Mutations in a minibinder designed against a Sebaldella PTS system fructose subfamily IIA component

The target was the PTS system fructose subfamily IIA component from Sebaldella, or possibly one domain of it.

Target sequence: MVGIIITGHANFALGMMSAVKLVFGSPENLKIVNFGEEDSSEVLENNIKTAIHELKECDGLLCFTDIAGGTPFQVASRLSMEEAEMRVISGTNLPMLLGVLSERDDMDLHELAEYALEVGREEVKEFIFIPYDNSITYESEDGGI

Starting binder sequence: QRFEDMTPEQQRGATLVLFLFGLAIRRVERHGEDPEAILESFRRFFRRQGNVAAEAYFEANYDAQLAELERRLRAR

The two are predicted to dock like this:
């Protein structure tokens, strides 16, 4: 099973975990690391190293971060080169996490990382009214999503 | 059972299942993945998580979703 680390500025990781817990319950092998206003990059690095160690039994690590180039992303990326079989993703959204959590037993680290990227890109959607169909109707017997 | 008639827990469960079914449609249409393999991975996931409302909604809709995914696979 691939282990998961979520890290980001302030309560980004805590907020994502809150939504995950509501929908999935408490998933195993998922750790969060906050980067608070008063945290140094050294404190953050030590906290990420602790999460990596707690997940040492996992078949690789997938690290989700908030923004590219931010301190959590930079620190996790450096650690992925030095310390762990780990892939690091920025721009994390809830769909990425939900998709990954459903497939951790059936995909390896590299498959799972590519899947997360695809889900994350494809699930960013805008509501678009399509004039050909004037109603947003539940046309199938499966009902409205 | 209509969505609006569900409890909040049932609505969250149904929302999760329908989201995963949507991902399954894309995986079949774009990548030709095996419909049964996808749905069995979801079944293992729901059983491990212990999300009773989601599992109940998933099982109630399994056969219909499998038929839809197989139809889409054939239409590729």
């Amino acid at each position: 099973m691939v282990g998961i680390i979520i890290t980001g500025h302030a309560n980004f990781a805590l907020g994502m975990m809150s939504a995950v817990k509501l929908v999935f319950g408490s998933p195993e092998n998922l750790k969060i690391v906050n980067f608070g206003e008063e945290d140094s990059s050294e404190v953050l690095e030590n906290n990420i190293k602790t999460a990596i160690h707690e997940l040492k039994e996992c078949d690789g690590l997938l690290c989700f971060t908030d923004i590219a180039g931010g301190t959590p992303f930079q620190v996790a990326s450096r650690l992925s080169m030095e310390e762990a079989e780990m892939r690091v993703i920025s721009g994390t959204n809830l769909p990425m996490l939900l998709g990954v959590l459903s497939e951790r037993d059936d995909m390896d680290l590299h498959e799972l990382a590519e899947y997360a990227l695809e889900v994350g890109r494809e699930e960013v959607k805008e509501f678009i009214f399509i004039p050909y169909d004037n109603s947003i109707t539940y046309e199938s017997e499966d009902g409205g999503i | 059972q209509r969505f609006e008639d569900m409890t909040p827990e049932q609505q969250r469960g149904a929302t999760l299942v329908l989201f995963l079914f949507g991902l399954a449609i894309r995986r079949v249409e774009r990548h030709g993945e095996d419909p049964e393999a996808i749905l069995e991975s979801f079944r293992r996931f729901f059983r491990r998580q212990g999300n009773v409302a989601a599992e109940a909604y998933f099982e109630a809709n399994y056969d219909a979703q499998l038929a839809e995914l197989e139809r889409r696979l054939r239409a590729r």

All structures and binding effects described here were computed, and none was measured.

Round 1. Arg30Lys altered a residue in the binder's first helix that formed a salt bridge with target Glu122. The mutation was predicted to keep binding steady, so the starting design remained the baseline, meaning the best design so far. Lysine preserved the bridge, and binder Arg26 gained one to the same glutamate. Either positive side chain apparently suited this acidic patch.

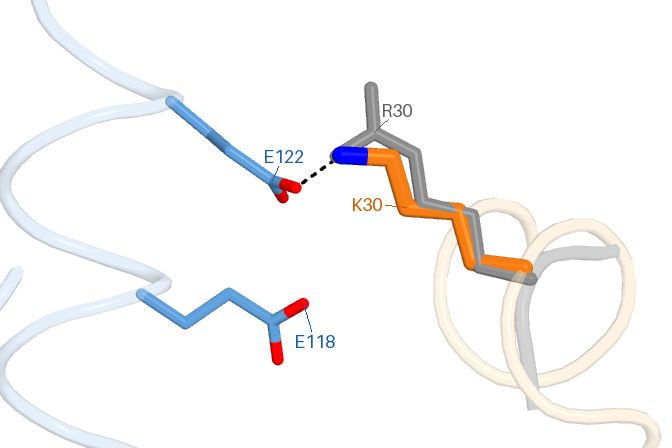
Arg30Lys beside target Glu118 and Glu122, with the old side chain in gray, the new one in orange and target residues in blue. Each close-up shows one of several predicted models, with close polar atoms joined by dashes; the discussion ignores those that don't recur across predictions.

Round 2. Arg44Met, in the binder's second helix, replaced an arginine that paired with Asp106 in a target loop. Placed in the baseline, it shifted predicted binding very unfavorably and was dropped. The binder could no longer be positioned reliably. Methionine is long but uncharged, which suggested that the salt bridge had helped anchor this helix.

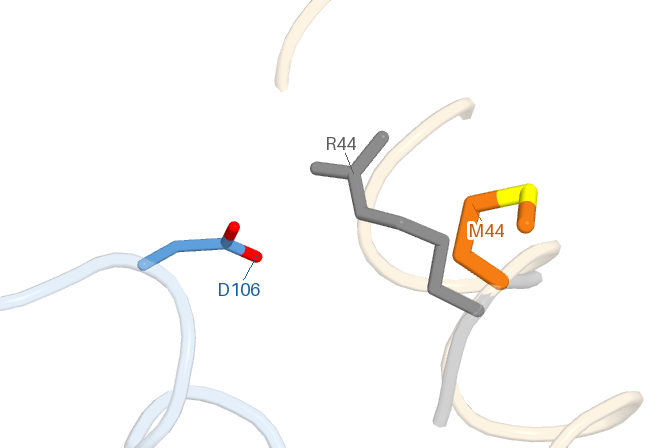
Arg44Met with target Asp106.

Round 3. Leu18Val shortened a first-helix side chain that rested against Ile145, the target's last residue. Relative to the baseline, the variant was predicted to bind about equally well, and it was not kept. Valine still reached Ile145, so leucine's extra length seemed to contribute little.

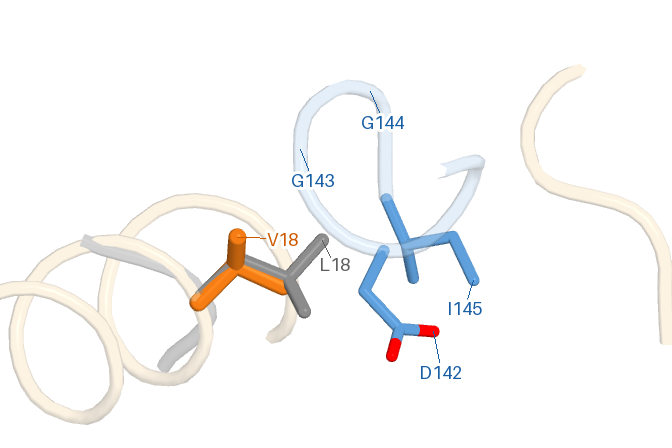
Leu18Val near target Asp142, Gly143, Gly144 and Ile145.

Round 4. Phe19Tyr and Ser41Phe were made together. In the first helix, Phe19 lay against target Pro95, Leu98 and Glu123; in the second, Ser41 hydrogen-bonded to target Glu103 and touched Asp106. With both installed, the design was predicted to be a far inferior binder and was discarded. No dependable binding arrangement emerged. A hydroxyl in a largely nonpolar site or a bulky ring in place of a small hydrogen-bonding residue could have been responsible, but the effects could not be separated.

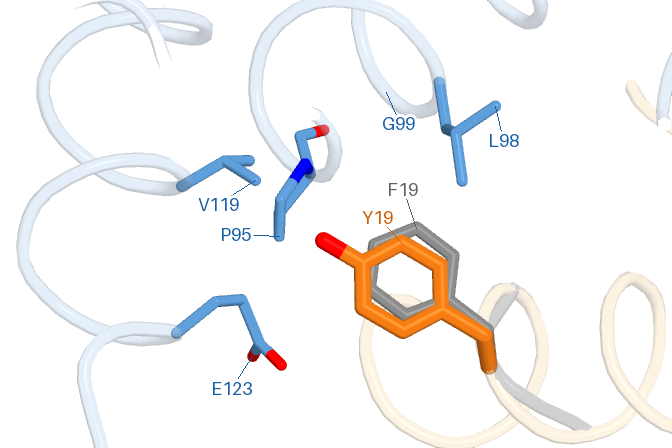
Phe19Tyr, laid onto the earlier design's pose, with target Pro95, Leu98, Gly99, Val119 and Glu123.

Round 5. Leu18Lys put a positive charge at the binder position that touched target Ile145. Here the mutation raised predicted binding, and it entered the baseline. The lysine made no persistent contact with the target, so contacts did not explain the gain. A flexible, charged side chain may have suited an exposed position near the target's acidic tail better than leucine or valine did.

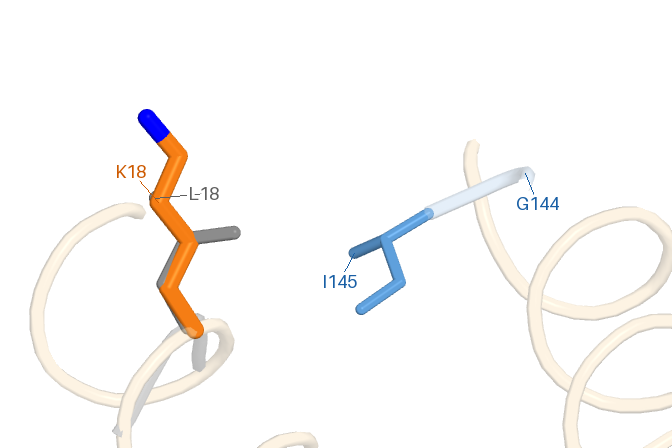
Leu18Lys near target Gly144 and Ile145.

Round 6. Phe19Leu and Phe42His replaced two binder rings. Phe19 contacted target Pro95, Leu98 and Glu123, while Phe42, in the second helix, only grazed target Ser102 and Glu103. The pair shifted predicted binding unfavorably and was not retained. Leu19 kept Leu98 and reached Ile145 but lost Pro95 and Glu123, and His42 hydrogen-bonded to Glu103. Elsewhere, binder Arg30 lost a salt bridge to target Glu118, and binder Asn51 lost its hydrogen bond to the backbone of target Val23. The binder may have shifted as a whole, though this round could not show which mutation was responsible.

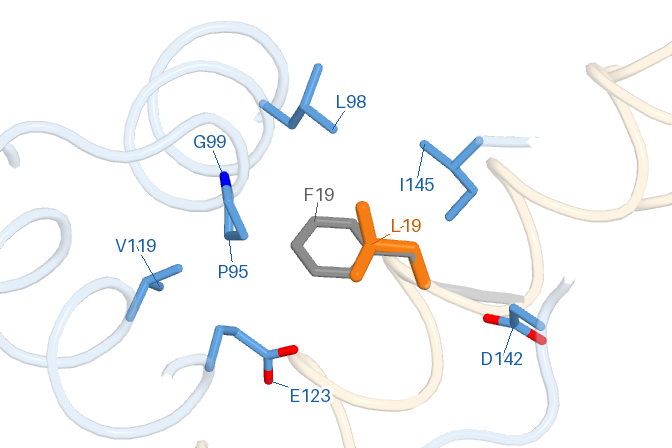
Phe19Leu with target residues including Pro95, Leu98, Glu123 and Ile145.

Round 7. Arg12Phe introduced an aromatic ring early in the binder's first helix, where arginine lay against target Leu22. Relative to the baseline, the variant was expected to bind far worse, and it was rejected. Its placement on the target was uncertain. Although the neighboring leucine was nonpolar, a rigid ring apparently could not substitute for arginine's flexible chain and polar tip.

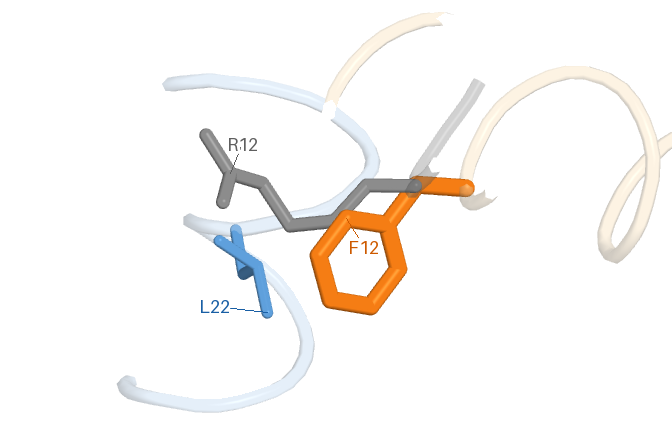
Arg12Phe with target Leu22.

Round 8. Phe19Leu was made alone, removing the binder ring that met target Pro95, Leu98 and Glu123. With it installed, the design was predicted to be a much poorer binder and was set aside. No trustworthy model of the complex resulted. Hydrophobicity alone seemed insufficient here, and the site probably needed phenylalanine's broad, flat surface. Why the loss had been milder alongside Phe42His was unclear.

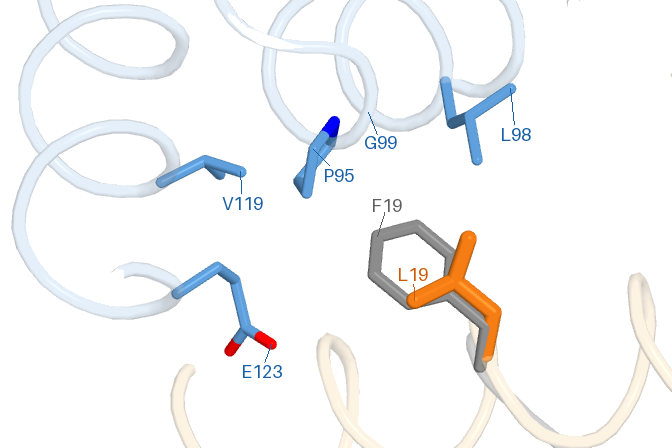
Phe19Leu with target Pro95, Leu98, Gly99, Val119 and Glu123.

Round 9. Arg12Ala cut the binder side chain that touched target Leu22 back to a methyl group. The mutation lowered predicted binding sharply and was not kept. The binder had no well-defined position. Since a small residue fared as poorly as phenylalanine, crowding alone was an unlikely explanation, and arginine probably supplied something that both lacked.

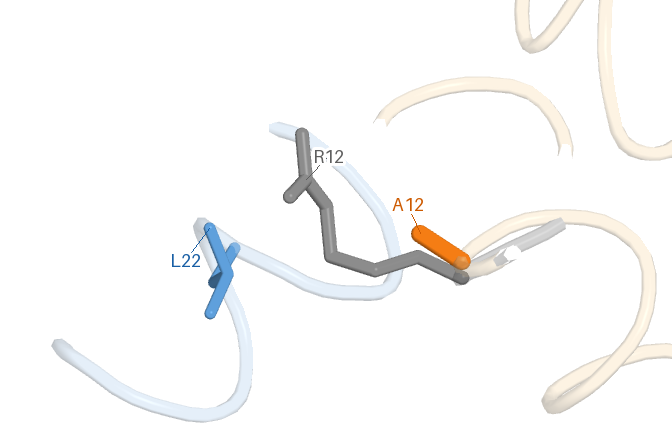
Arg12Ala, laid onto the earlier design's pose, with target Leu22.

Round 10. Phe45Trp enlarged a second-helix ring that sat against target Phe24, Leu101 and Ser102. Placed in the baseline, it moved predicted binding in an unfavorable direction and was dropped. Tryptophan touched the same residues, while binder Arg27 gained contact with target Glu103 and binder Ser41 lost contact with target Asp106. The larger ring found no new partners and may have propped the helix away from the target.

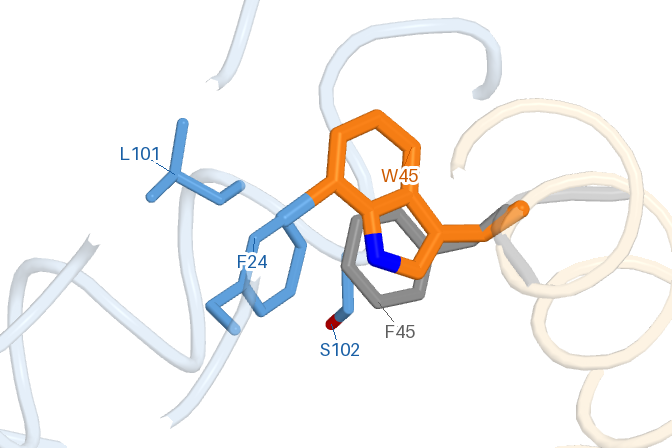
Phe45Trp with target Phe24, Leu101 and Ser102.

Round 11. Arg12Val placed a short, branched side chain where the binder's arginine met target Leu22. The variant was predicted to bind far worse than the baseline, which stayed unchanged. Once again the complex could not be modelled with confidence. Nonpolar residues of small, medium and large size had all fared badly, pointing to a need for arginine's reach, charge or hydrogen bonding.

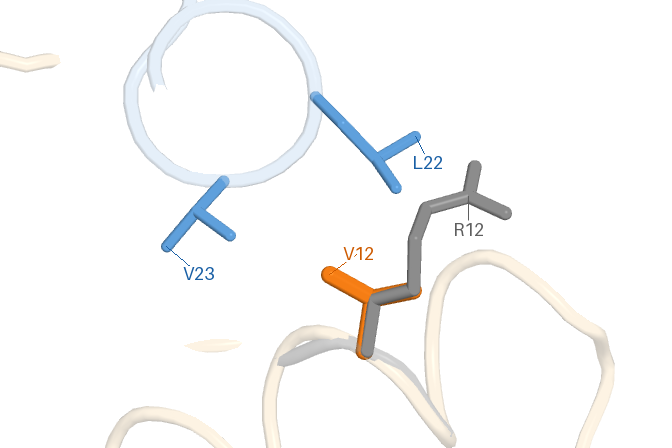
Arg12Val with target Leu22 and Val23.

Round 12. Phe21Tyr and Arg26Met were combined in the first helix. Phe21 had no persistent target contact, whereas Arg26 touched target Glu122, formed a salt bridge with Glu123 and lay near the like charge of Lys125. With both installed, the design was predicted to be a superior binder and became the baseline. Tyr21 also made no lasting contact, and Met26 rested against target Glu118 and Glu122. Relief of the repulsion may have outweighed the lost bridge, but an indirect effect of the tyrosine was also possible.

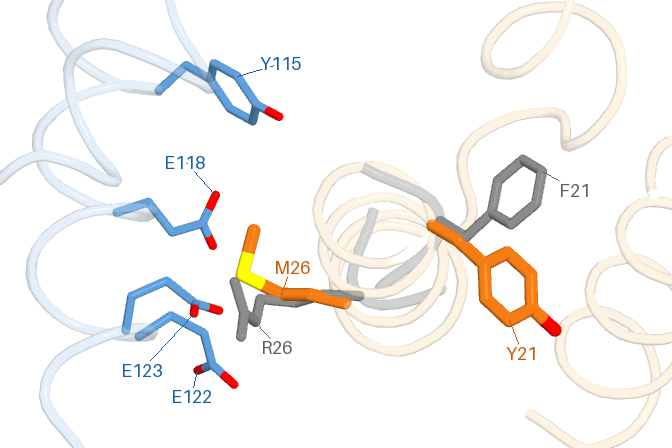
Arg26Met and Phe21Tyr, with target Tyr115, Glu118, Glu122 and Glu123.

Round 13. Lys18Gln and Leu23Ser changed two first-helix residues. Lys18 only brushed target Gly143, while Leu23 sat against target Val119 and Glu123. Together the mutations greatly lowered predicted binding, and neither was kept. Gln18 had no stable partner. Ser23 gave up leucine's contacts for a hydrogen bond to target Tyr115, and binder Phe19 gained contact with Val119. The lost nonpolar packing at position 23 seemed the likelier cause, although it was not isolated.

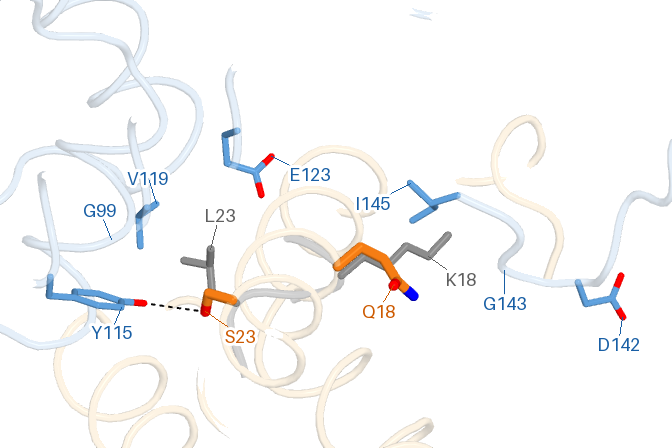
Leu23Ser and Lys18Gln, with target residues including Tyr115, Val119, Glu123 and Gly143.

Round 14. Lys18Arg and Leu23Arg put arginines at the same binder positions, one previously skimming target Gly143 and the other contacting Val119 and Glu123. The pair shifted predicted binding very unfavorably and was discarded. No reliable bound arrangement was found. Despite the glutamates nearby, a long charged group may have fitted poorly against Val119, though this round alone could not apportion the loss.

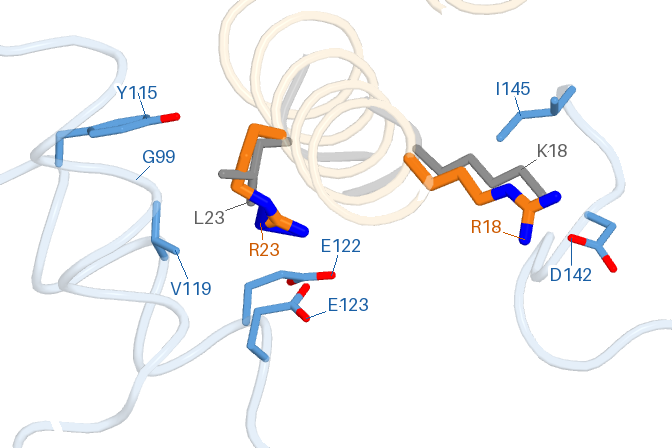
Leu23Arg and Lys18Arg, with target residues including Val119, Glu122, Glu123 and Asp142.

Round 15. Lys18Arg was made alone, at the binder position that lightly touched target Gly143. Relative to the baseline, the variant was expected to bind about the same, and lysine was retained. Arginine formed no lasting target contact, so the two positive residues appeared interchangeable. This implicated Leu23Arg in the preceding loss.

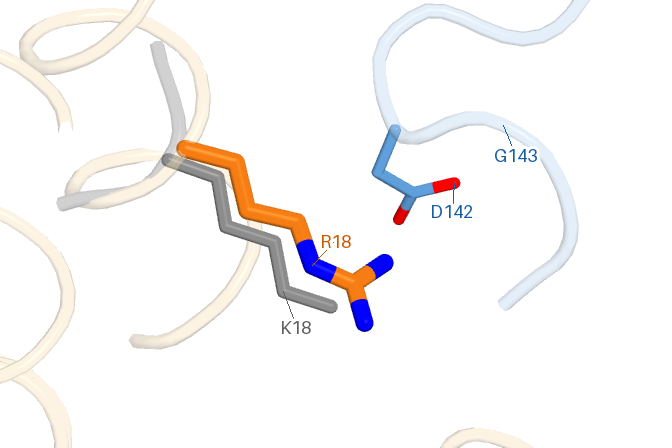
Lys18Arg near target Asp142 and Gly143.

Round 16. Met26Arg and Gln49Tyr affected one residue in each of the first two helices. Met26 lay against target Glu118 and Glu122, and Gln49 made slight contact with target Phe24, Ser26 and Pro27. With both installed, the design was predicted to be a roughly equivalent binder, and the baseline stood. Arg26 kept methionine's contacts and regained both the Glu123 salt bridge and the proximity to Lys125. Tyr49 rested on Pro27, and binder Arg27 gained contact with target Glu103. The mutations might each have been neutral or might have cancelled, leaving the source of the gain in round 12 unresolved.

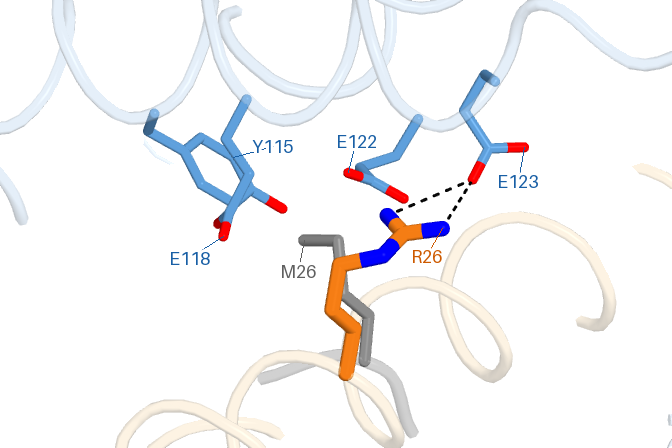
Met26Arg with target Tyr115, Glu118, Glu122 and Glu123.

Round 17. Phe42His was made alone, replacing the second-helix ring that grazed target Ser102 and Glu103. Here the mutation kept predicted binding about steady and was not adopted. Histidine hydrogen-bonded to Glu103, while binder Ser41 lost contact with target Asp106. The new bond apparently brought no net benefit, and the result pointed to Phe19Leu as the main liability in round 6.

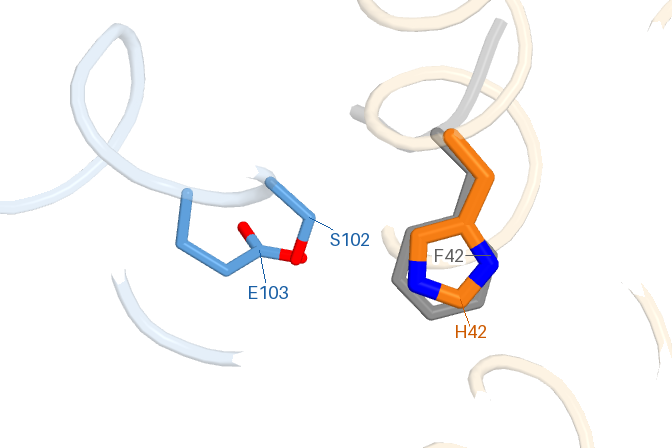
Phe42His with target Ser102 and Glu103.

Round 18. Lys18Arg was paired with Arg27Phe in the first helix. Lys18 was marginally in contact with target Gly143, whereas Arg27 formed a salt bridge with target Glu103 and lay against Tyr115. Placed in the baseline, the pair shifted predicted binding strongly for the worse and was dropped. The binder's position became uncertain. Because Lys18Arg alone had been neutral, Arg27Phe was the probable cause: a ring might pack against tyrosine but could not pair with glutamate's charge.

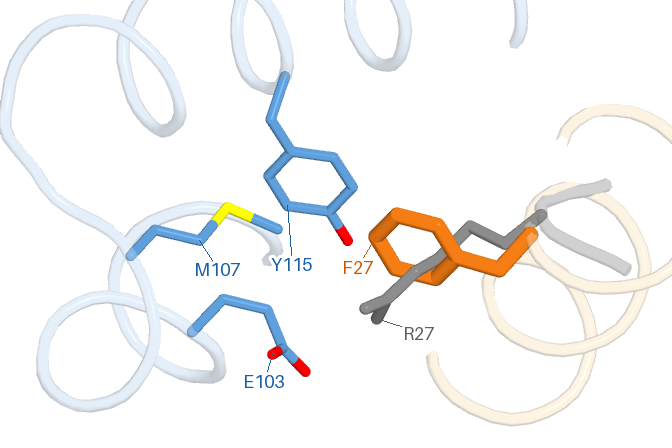
Arg27Phe with target Glu103, Met107 and Tyr115.

Round 19. Phe45Ala removed the second-helix ring that contacted target Phe24, Leu101 and Ser102. Relative to the baseline, the variant was predicted to bind far better, and it was kept. Alanine touched only Ser102, but binder Phe42 now also settled against that serine, binder Arg27 gained contact with target Glu103, and binder Gln49 hydrogen-bonded to the backbone of target Ser26. Taken with the loss on enlargement to tryptophan, this suggested that bulk at position 45 had kept the helix from seating closely.

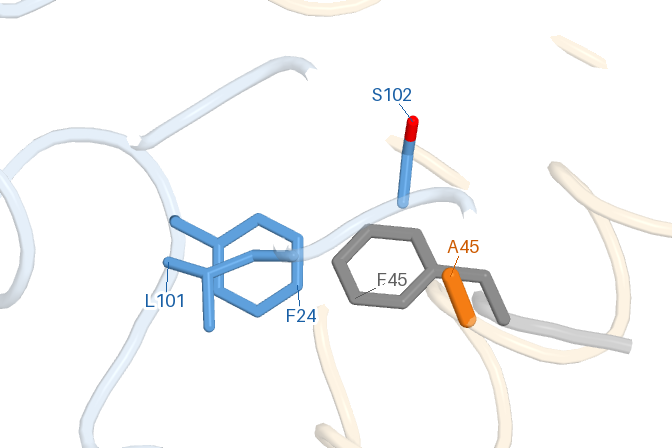
Phe45Ala with target Phe24, Leu101 and Ser102.

The best design overall carried Leu18Lys, Phe21Tyr, Arg26Met and Phe45Ala. It was predicted to bind far better than the starting design, and its interface was modelled with confidence.

Final binder sequence: QRFEDMTPEQQRGATLVKFLYGLAIMRVERHGEDPEAILESFRRAFRRQGNVAAEAYFEANYDAQLAELERRLRAR

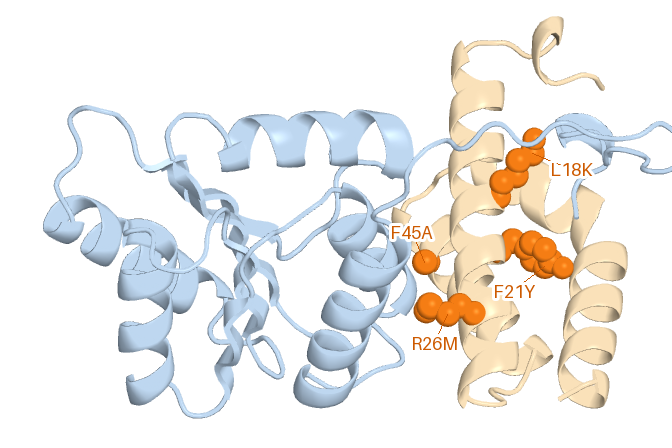
The final complex, with the target in pale blue, the binder in pale orange and the side chains that differ from the start as orange spheres.

The predictions favored a nonpolar core on the binder's first helix, with phenylalanine at position 19 against target Pro95 and Leu98, and leucine at 23 against target Val119. Binder Leu16 and Leu20 extended this surface but were never varied. Around the core, the predictions favored arginines at 27 and 44, paired with target Glu103 and Asp106, and at 12, where the final model showed a hydrogen bond to the backbone of target Leu22. Position 30 accepted arginine or lysine opposite target Glu122.

Position 45 did best with a small side chain, which appeared to let its neighbors engage the target, and position 18 with a positive one, although it needed no firm contact. Position 42 tolerated phenylalanine or histidine, while Tyr21 and Met26 were supported only as a pair. The predictions argued against nonpolar replacements for Arg12, Arg27 or Arg44, leucine at 19, aromatic bulk at 45 and, less directly, polar or charged residues at 23.